# Case Study: A Nanobody Facing the Chaperone Modulatory Protein CbpM

The target is the chaperone modulatory protein CbpM from Gammaproteobacteria. Every structure and every outcome described here is a model's prediction; none has been measured at the bench.

Target sequence, numbered from its first residue: MTEHYFKLSLTDICVAVRLPEAVFVELVQHDIVRPLGAEPAQWVFDTSMLAIAQRAARLHRDLELDWAAVAIVEKLIEQREQLQSENQLLRQQLDRFLDESRNF

Starting nanobody, numbered the same way and serving as the first reference: QVQLVETGGGLVQAGGSLRLSCAASGNISNIVVNGWFRQAPGKQRELVAAIFLSGSLNYADSVKGRFTISRDNTKGSVYLQMNSLKPEDTAVYYCAANSINVDDRAYDYWGRGTQVTVSS

Modelled complex:
């Protein structure tokens, strides 16, 4: 599935989420999104970054958080999601083990 | 929810043309990119062409100058005009879309695919 990703330029992603390019520069500078490429004209985003960018902008706007605070919140959300994914994987492995345990 | 349905595939001789159509239904207002992917037997699925909400177009190097993607924004339909077809263009072609919804989630949508076979 990795080769199924659409690749977006800075202009493409800004139009998609309706944000100014200056906001996206802030998102990259604060490590909220991490495009490939060294400079803004070379940046390549993928579609997984659309949702992150839209949420970050809402946190900034609606909660009046500066970008440094938004970055902390986004990191905490990412960590929570990773823990939830790991929990689901562990439950699936337990269920498969119980299904495979037909003795006893 | 977005549903994508491809039409227009078939058998064609090398050098010929086909036009693929992708009809979209459901909540299509949040789609931010449409595209076509293809998968030949034994190969990985690859991007063929994309059209972005910005109006930008992207093509695989192997199809540049031969294929043209377009979109009817009124109907939400997406088209792939394939000219100068070659046997290596033989594949299942998939219509795809990505959306960004108000719940701050991005969604990928795929059609079932349509077979394109180019005979020599």
């Amino acid at each position: 599935m990795t080769e199924h990703y659409f690749k977006l330029s800075l202009t493409d992603i800004c139009v998609a989420v309706r944000l100014p390019e200056a906001v996206f520069v802030e998102l990259v500078q604060h490590d909220i999104v991490r495009p490939l490429g060294a400079e803004p004209a070379q940046w390549v985003f993928d579609t997984s970054m659309l949702a992150i960018a839209q949420r970050a902008a809402r946190l900034h706007r609606d909660l009046e958080l500066d970008w440094a605070a938004v970055a902390i919140v986004e990191k905490l959300i990412e960590q929570r999601e990773q823990l939830q994914s790991e929990n689901q994987l562990l439950r699936q492995q337990l269920d498969r083990f119980l299904d495979e345990s037909r003795n006893f | 929810q977005v549903q994508l349905v491809e039409t227009g595939g078939g058998l064609v001789q090398a050098g010929g043309s086909l036009r693929l159509s992708c009809a979209a239904s459901g909540n299509i207002s949040n789609i931010v990119v449409n595209g076509w992917f293809r998968q030949a037997p034994g190969k990985q699925r690859e991007l063929v062409a994309a059209i972005f909400l910005s109006g930008s177009l992207n093509y695989a190097d192997s199809v540049k100058g031969r294929f043209t993607i377009s979109r009817d924004n009124t109907k939400g339909s997406v088209y792939l005009q394939m000219n100068s077809l070659k046997p290596e263009d033989t594949a299942v072609y998939y219509c795809a879309a990505n959306s960004i919804n108000v719940d701050d989630r991005a969604y990928d949508y795929w059609g079932r695919g349509t077979q394109v076979t180019v005979s020599s």

## 1. Val33→Trp, Asn34→Tyr and Phe52→Asn

This step makes two changes in CDR1 and one in CDR2, and the result is expected to be a much weaker binder than the reference. In the reference, binder Val33 packs against target Phe6, Asn34 only grazes it, and Phe52 covers target Lys7, Leu8 and Asp12. The model finds no reliable placement for the triple variant, so its contacts cannot be read. One plausible factor is the swap of a large aromatic for polar Asn at 52, but the three changes cannot be separated.

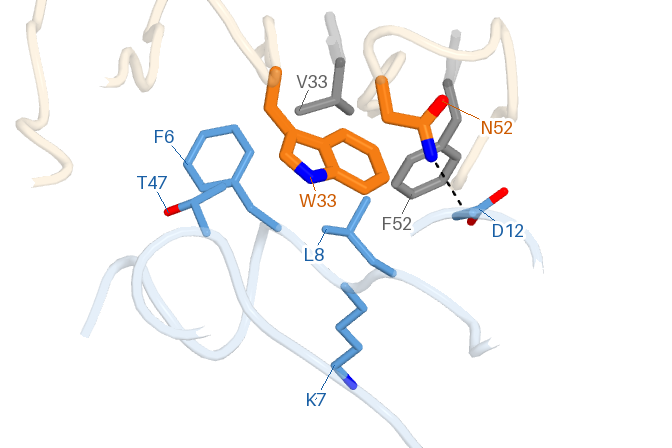
Phe52→Asn and Val33→Trp near target Phe6, Leu8 and Asp12, with the old side chains in gray, the new ones in orange and the target's residues in blue. These views use one predicted model apiece and draw its polar contacts as dashes; the discussion ignores those that don't recur across predictions.

## 2. Gly35→Ile and Ser54→Gly

With one change in CDR1 and one in CDR2, predicted affinity decreases sharply. Gly35 lies at the edge of target Phe6, while the Ser54 side chain hydrogen-bonds to target Asp12 and rests on Val15. Glycine has no side chain with which to keep that bond, which may contribute. The bulk added at 35 may matter as well, and without a dependable pose the two effects stay entangled.

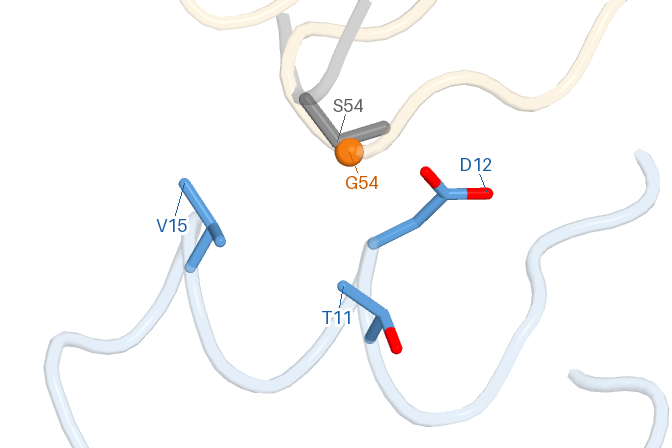
Ser54→Gly beside target Asp12 and Val15.

## 3. Ala50→Leu and Asp104→Tyr

The modelled interaction gets much weaker when these CDR2 and CDR3 changes are made together. Ala50 sits against target Phe6. Asp104 has a richer role: it hydrogen-bonds to target Gln54, forms a salt bridge with Arg58 and packs along Arg55. Tyrosine carries no negative charge to pair with Arg58, a likely part of the loss, although the larger residue at 50 could also be to blame. The variant's own contacts are not resolved.

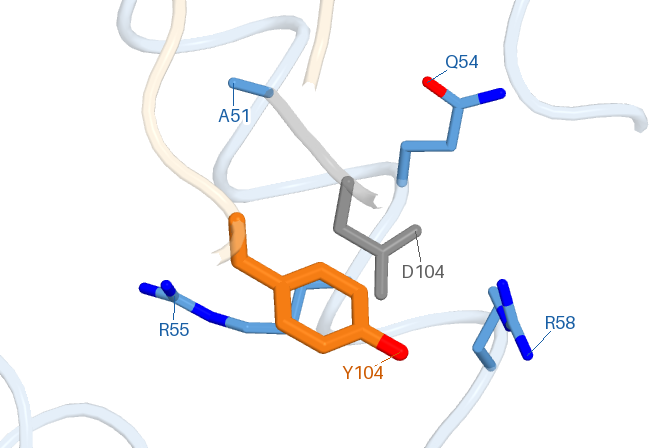
Asp104→Tyr near target Gln54, Arg55 and Arg58.

## 4. Phe52→Leu

This single CDR2 change is predicted to bind more weakly than the reference. Phe52 packs on target Lys7, Leu8 and Asp12; Leu52 keeps Leu8 and Asp12 but lets go of Lys7. Over in CDR3, Asn101 and Asp104 both lose their hydrogen bonds to target Gln54. Leucine is greasy too, but it is smaller and not aromatic, so it probably covers this patch less fully.

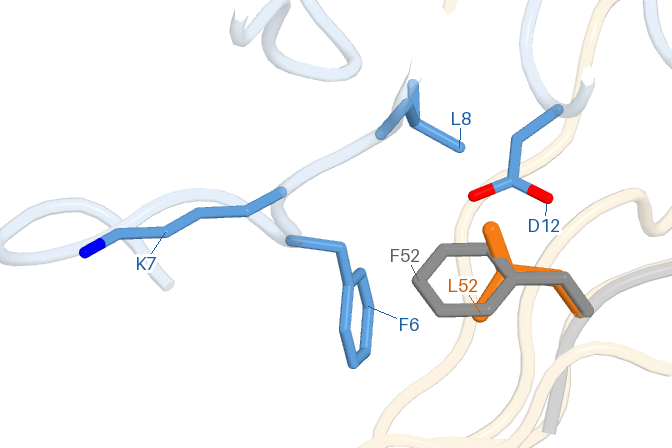
Phe52→Leu against target Lys7, Leu8 and Asp12.

## 5. Phe52→Ile, Ile100→Ser and Val102→Ala

One change in CDR2 and two in CDR3 give a variant expected to be a far weaker binder. Ile100 packs on target Leu50, Ala51 and Gln54 in the reference, whereas Val102 merely brushes Gln54. Replacing Ile100 with small, polar Ser probably sacrifices hydrophobic contact. Phe52 is altered at the same time, however, and the model offers no trustworthy pose from which to divide the blame.

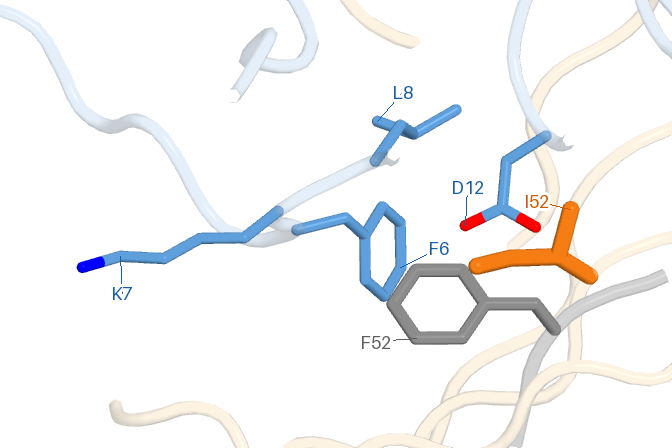
Phe52→Ile in the region of target Lys7, Leu8 and Asp12.

## 6. Val32→Ile and Asn101→Glu

Changing CDR1 and CDR3 together is expected to reduce affinity. Ile32 keeps Val32's contact with target Ala16 and adds Leu50, so that side looks no poorer. Asn101, by contrast, gives up the hydrogen bond its backbone makes to target Gln54, and Glu101 finds no lasting partner. Asp104 also loses its bond to Gln54. These losses fit the weaker prediction, though the pair is tested only as a pair.

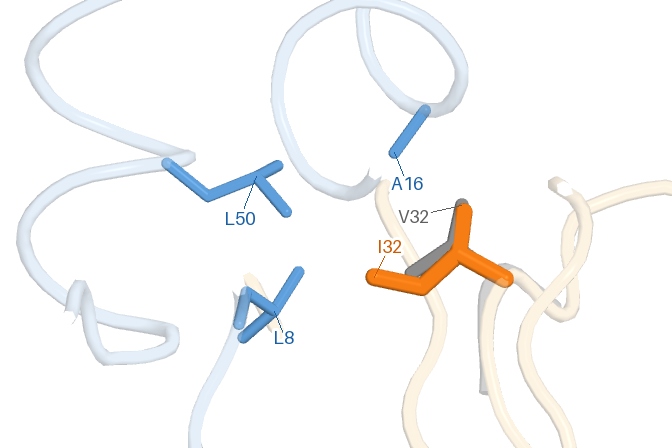
Val32→Ile near target Ala16 and Leu50.

## 7. Ala106→Val

This lone CDR3 change is predicted to bind more tightly, so Val106 is carried forward into a new reference. Ala106 only skims target Thr47 and Ala51, while Val106 packs properly on Thr47 and Leu50. Neighboring Ile100 loses its contact with Ala51 in exchange. The likely gain is a modest amount of extra hydrophobic surface where alanine falls short.

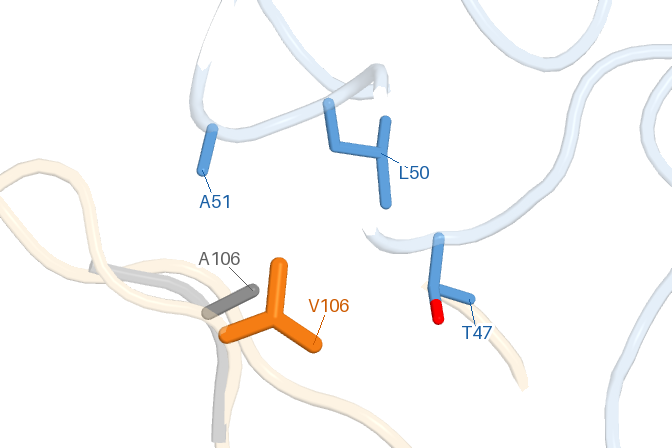
Ala106→Val beside target Thr47, Leu50 and Ala51.

## 8. Ser29→Asp, Ile100→Leu and Val102→Pro

With one change in CDR1 and two in CDR3, predicted affinity increases, and all three join the reference. Residue 29 has no steady target contact before or after, and residue 102 just touches target Gln54 in both forms. The visible difference is at 100, where Leu keeps Leu50 and Gln54 and adds Val17 and Ala51. That wider hydrophobic contact may explain the gain, but the other two changes are not tested apart from it.

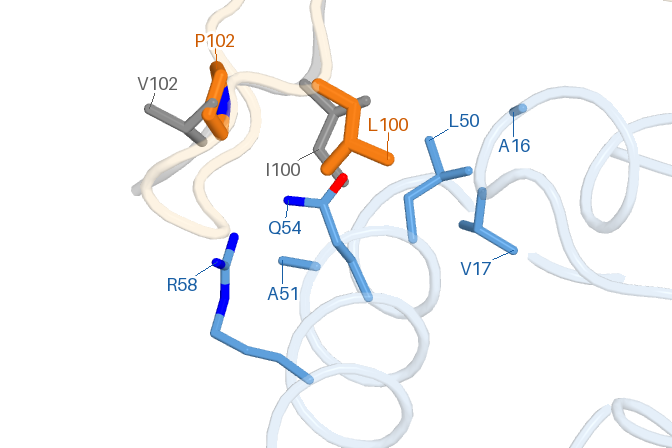
Ile100→Leu and Val102→Pro near target Val17, Leu50, Ala51 and Gln54.

## 9. Ser54→Asn

Asparagine at this CDR2 position is expected to make a weaker binder than the reference. The listed contacts do not show why: like Ser54, Asn54 hydrogen-bonds to target Asp12 and packs on Val15. Asparagine is the larger of the two, so a tighter fit could carry a cost, but that remains a guess.

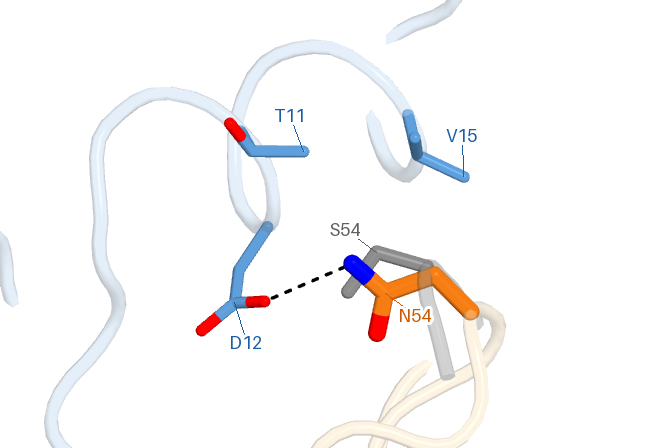
Ser54→Asn facing target Asp12 and Val15.

## 10. Ser54→Tyr

The modelled interaction gets much weaker with tyrosine at the same CDR2 position. Tyr54 still packs on target Val15, but it trades the hydrogen bond to Asp12 for one to Arg18. Nearby, Phe52 loses its contact with Lys7. A side chain this much bigger than serine probably cannot fit here without disturbing its surroundings.

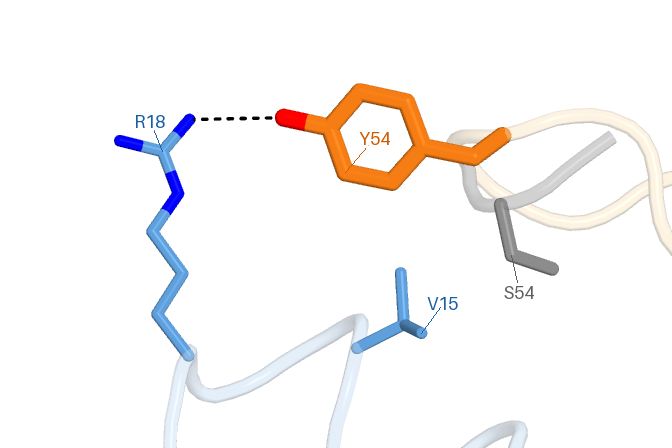
Ser54→Tyr near target Val15 and Arg18, with the old binder laid onto the new pose.

## 11. Leu100→Ile and Asp104→Leu

These two CDR3 changes leave a variant predicted to bind far more weakly. Ile100 retains target Leu50 and Gln54 but loses Val17 and Ala51. Leu104 still packs on Gln54, Arg55 and Arg58, yet Asp104's hydrogen bond to Gln54 and salt bridge with Arg58 are gone, as is Asn101's backbone bond to Gln54. An uncharged side chain among arginines is a likely weakness, though the change at 100 may add to it.

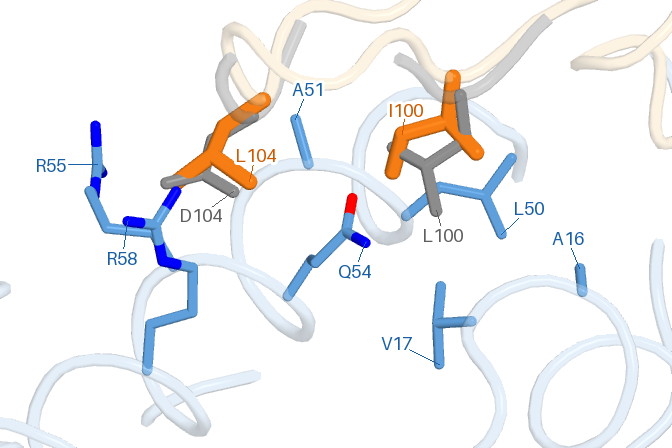
Leu100→Ile and Asp104→Leu near target Val17, Gln54, Arg55 and Arg58.

## 12. Leu53→Val, Leu100→Phe and Val106→Arg

One CDR2 change and two in CDR3 are expected to reduce affinity greatly. Val53 holds on to target Val15, and Phe100 keeps Val17, Leu50 and Gln54 while losing Ala51. Arg106 keeps none of Val106's packing on Thr47, Leu50 and Ala51, and Asp104 drops its hydrogen bond to Gln54. Placing a charged side chain in a hydrophobic spot is the most suspicious element, but no variant isolates it.

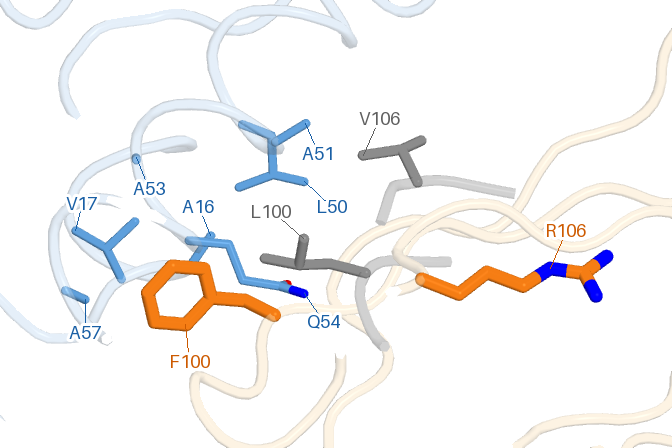
Leu100→Phe and Val106→Arg near target Val17, Leu50, Ala51 and Gln54.

## 13. Val106→Phe

Phenylalanine at this CDR3 position is expected to be a much weaker binder than the reference. Phe106 still packs on target Thr47 and Leu50 but not on Ala51. Asn98 loses Thr47, and Phe52 exchanges Lys7 for Phe6. Ser54 even gains packing on Asp12, so the contact list alone hardly accounts for so large a drop. The aromatic ring may simply be too bulky for a place that accepts valine.

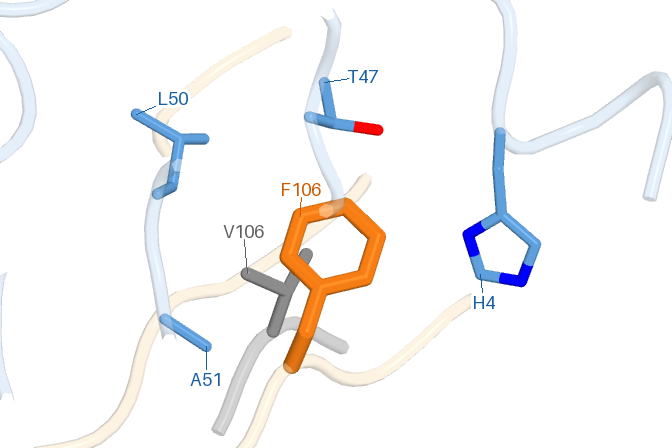
Val106→Phe beside target Thr47, Leu50 and Ala51.

## 14. Phe52→Tyr, Ser56→Lys and Ala96→Val

Two changes in CDR2 and one in CDR3 leave predicted affinity essentially unchanged, and the reference stays as it is. Tyr52 keeps all of Phe52's packing and adds a hydrogen bond to the backbone of target Lys7. Lys56 packs on Asp12 but loses Ser56's hydrogen bond to it. Val96 packs on Phe6, which Ala96 only grazes. Gains and losses may offset one another, with tyrosine preserving the aromatic character at 52.

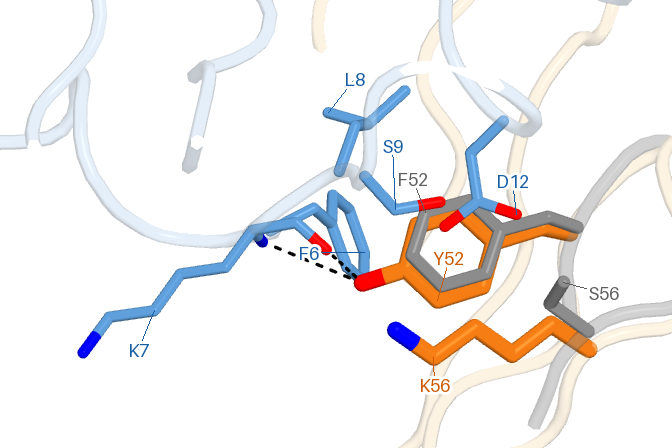
Phe52→Tyr and Ser56→Lys near target Lys7, Leu8 and Asp12.

## 15. Leu100→Arg

Arginine at this CDR3 position makes predicted affinity fall steeply. Leu100 packs on target Val17, Leu50, Ala51 and Gln54; of these, Arg100 keeps only Gln54. It does hydrogen-bond to the backbone of Ala16, but it also brings its positive charge close to target Arg18. Lost hydrophobic packing and like-charge repulsion together offer a reasonable explanation.

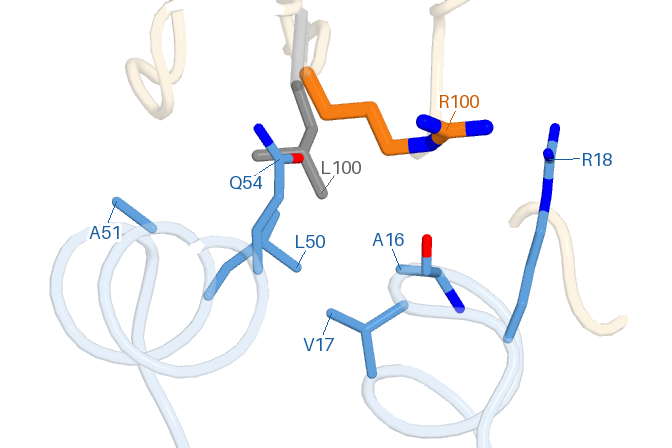
Leu100→Arg near target Ala16, Arg18, Leu50 and Gln54.

## 16. Ser54→Tyr and Ser56→Tyr

Putting tyrosine at both CDR2 positions yields a variant predicted to bind far more weakly. Tyr54 packs on target Ala16 and Arg18 but gives up Asp12 and Val15. Tyr56 keeps the hydrogen bond to Asp12 and adds packing on Asp12 and Val15. The whole binder shifts, costing Val32 its contact with Ala16 and Phe52 its contacts with Lys7 and Asp12. Two bulky rings in place of two small serines probably force that movement.

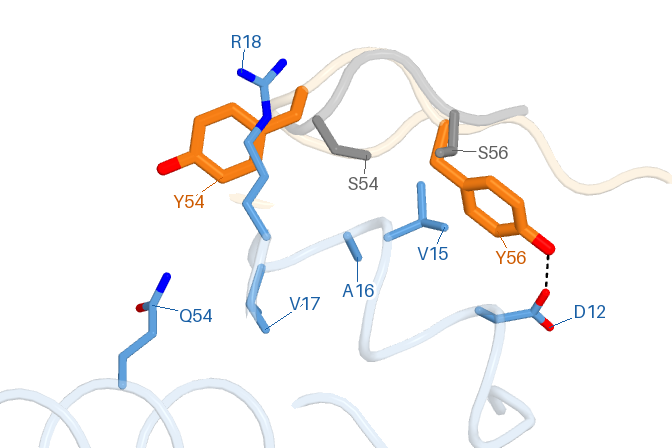
Ser54→Tyr and Ser56→Tyr near target Asp12, Val15, Ala16 and Arg18, with the old binder laid onto the new pose.

## 17. Val33→Ile and Ser54→Trp

This pairing of CDR1 and CDR2 changes is expected to be a far weaker binder. Ile33 keeps Val33's packing on target Phe6. Trp54 packs on Asp12, Val15 and Ala16 but lacks Ser54's hydrogen bond to Asp12. Around it, Val32 loses Ala16, Phe52 loses Lys7 and Leu53 loses Val15. Tryptophan's size seems the likelier source of disruption, though the pair leaves some doubt.

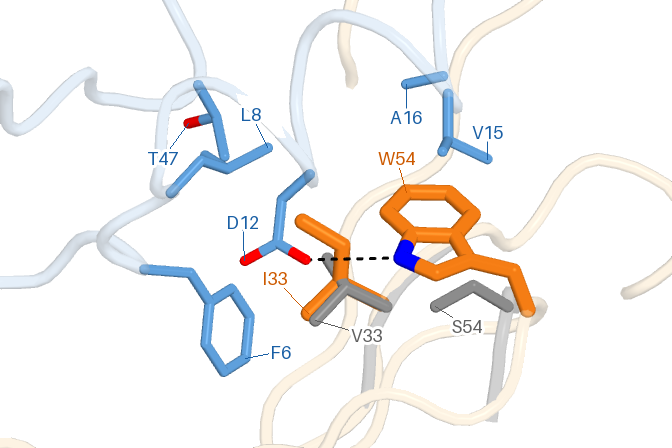
Ser54→Trp and Val33→Ile near target Phe6, Asp12, Val15 and Ala16, with the old binder laid onto the new pose.

## 18. Gly35→Lys and Asn98→Leu

The modelled interaction becomes much weaker with these changes in CDR1 and CDR3. Gly35 grazes target Phe6, and Asn98 packs on Phe6 and Thr47. The variant has no pose firm enough to show what replaces those contacts. A long, charged lysine in place of glycine beside an aromatic residue may be hard to accommodate, but the share due to Leu98 is unknown.

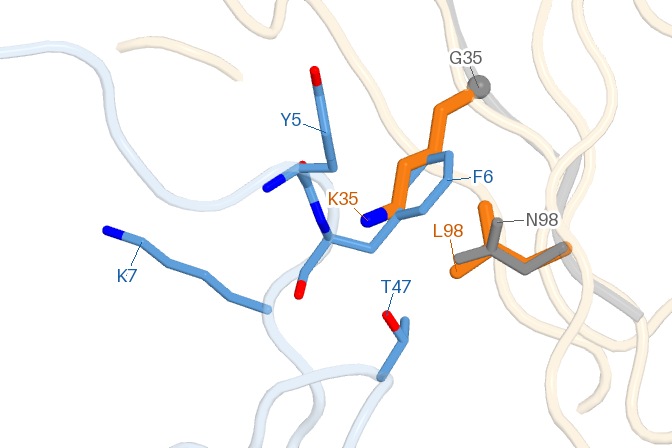
Asn98→Leu and Gly35→Lys near target Phe6 and Thr47, with the variant laid onto the earlier design's pose.

## 19. Val33→Ile and Asn98→Val

This CDR1 and CDR3 pair is expected to enhance affinity, and both changes enter the reference. Ile33 keeps target Phe6 and reaches Leu8; Val98 keeps Phe6 but drops Thr47. Elsewhere, Leu47 gains Tyr5, and the Asp108 side chain hydrogen-bonds to the backbone of Thr2. Phe52 gains Phe6 while losing Lys7 and Leu8. More hydrophobic surface around Phe6 is a plausible cause, shared between the two changes.

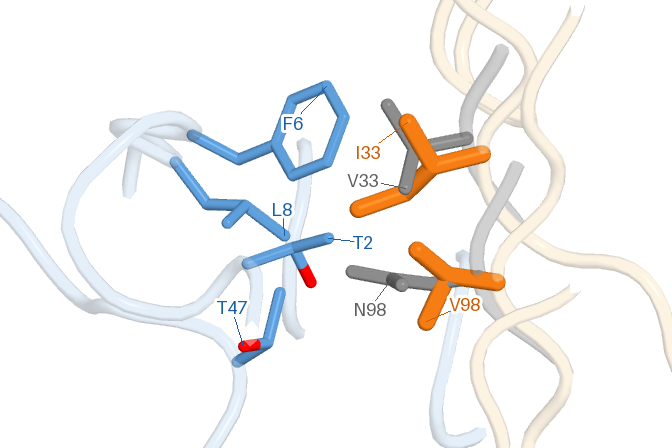
Asn98→Val and Val33→Ile near target Thr2, Phe6, Leu8 and Thr47.

## The best design

The reference after step 19 is the best design overall. It carries Ser29→Asp, Val33→Ile, Asn98→Val, Ile100→Leu, Val102→Pro and Ala106→Val, and is predicted to bind far more tightly than the starting nanobody.

Final sequence: QVQLVETGGGLVQAGGSLRLSCAASGNIDNIVINGWFRQAPGKQRELVAAIFLSGSLNYADSVKGRFTISRDNTKGSVYLQMNSLKPEDTAVYYCAAVSLNPDDRVYDYWGRGTQVTVSS

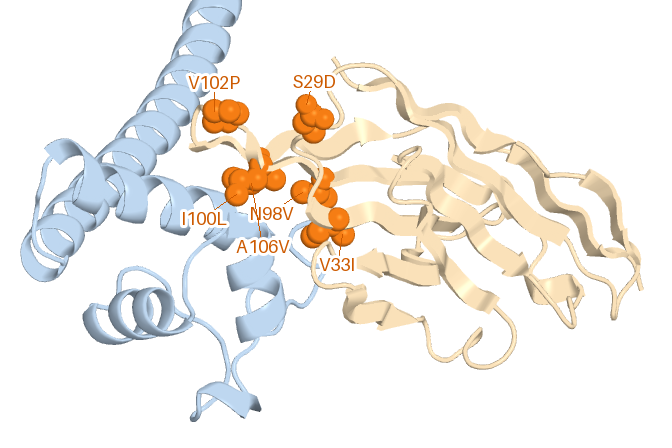
The whole final complex, with the target in pale blue, the binder in pale orange and the side chains that differ from the start as orange spheres.

## What this target wants from a binder

The predictions favor a hydrophobic center flanked by small polar and acidic contacts. In CDR3, position 100 wants a mid-sized hydrophobic residue: leucine packs across target Val17, Leu50, Ala51 and Gln54, and arginine alone is strongly disfavored. Position 106 favors valine over both alanine and phenylalanine, so filling helps only up to a point. Around target Phe6, Ile33 and Val98 are favored as a pair, their separate shares unknown.

In CDR2, position 52 appears to prefer an aromatic: leucine alone is weaker, while tyrosine is tolerated alongside two other changes. Position 54 favors serine facing target Asp12. Asparagine is weaker there and tyrosine much weaker, and tryptophan fares badly in company. Ser56 also bonds to Asp12, but its importance is less certain, since lysine appears in a neutral combination.

Asp104 suits target Gln54 and Arg58. Both variants lacking its charge do poorly, though each includes another change. The predictions therefore advise keeping that acid, avoiding bulk at 54 and positive charge at 100, and treating Gly35 with caution, because both of its replacements appear only in much weaker pairs.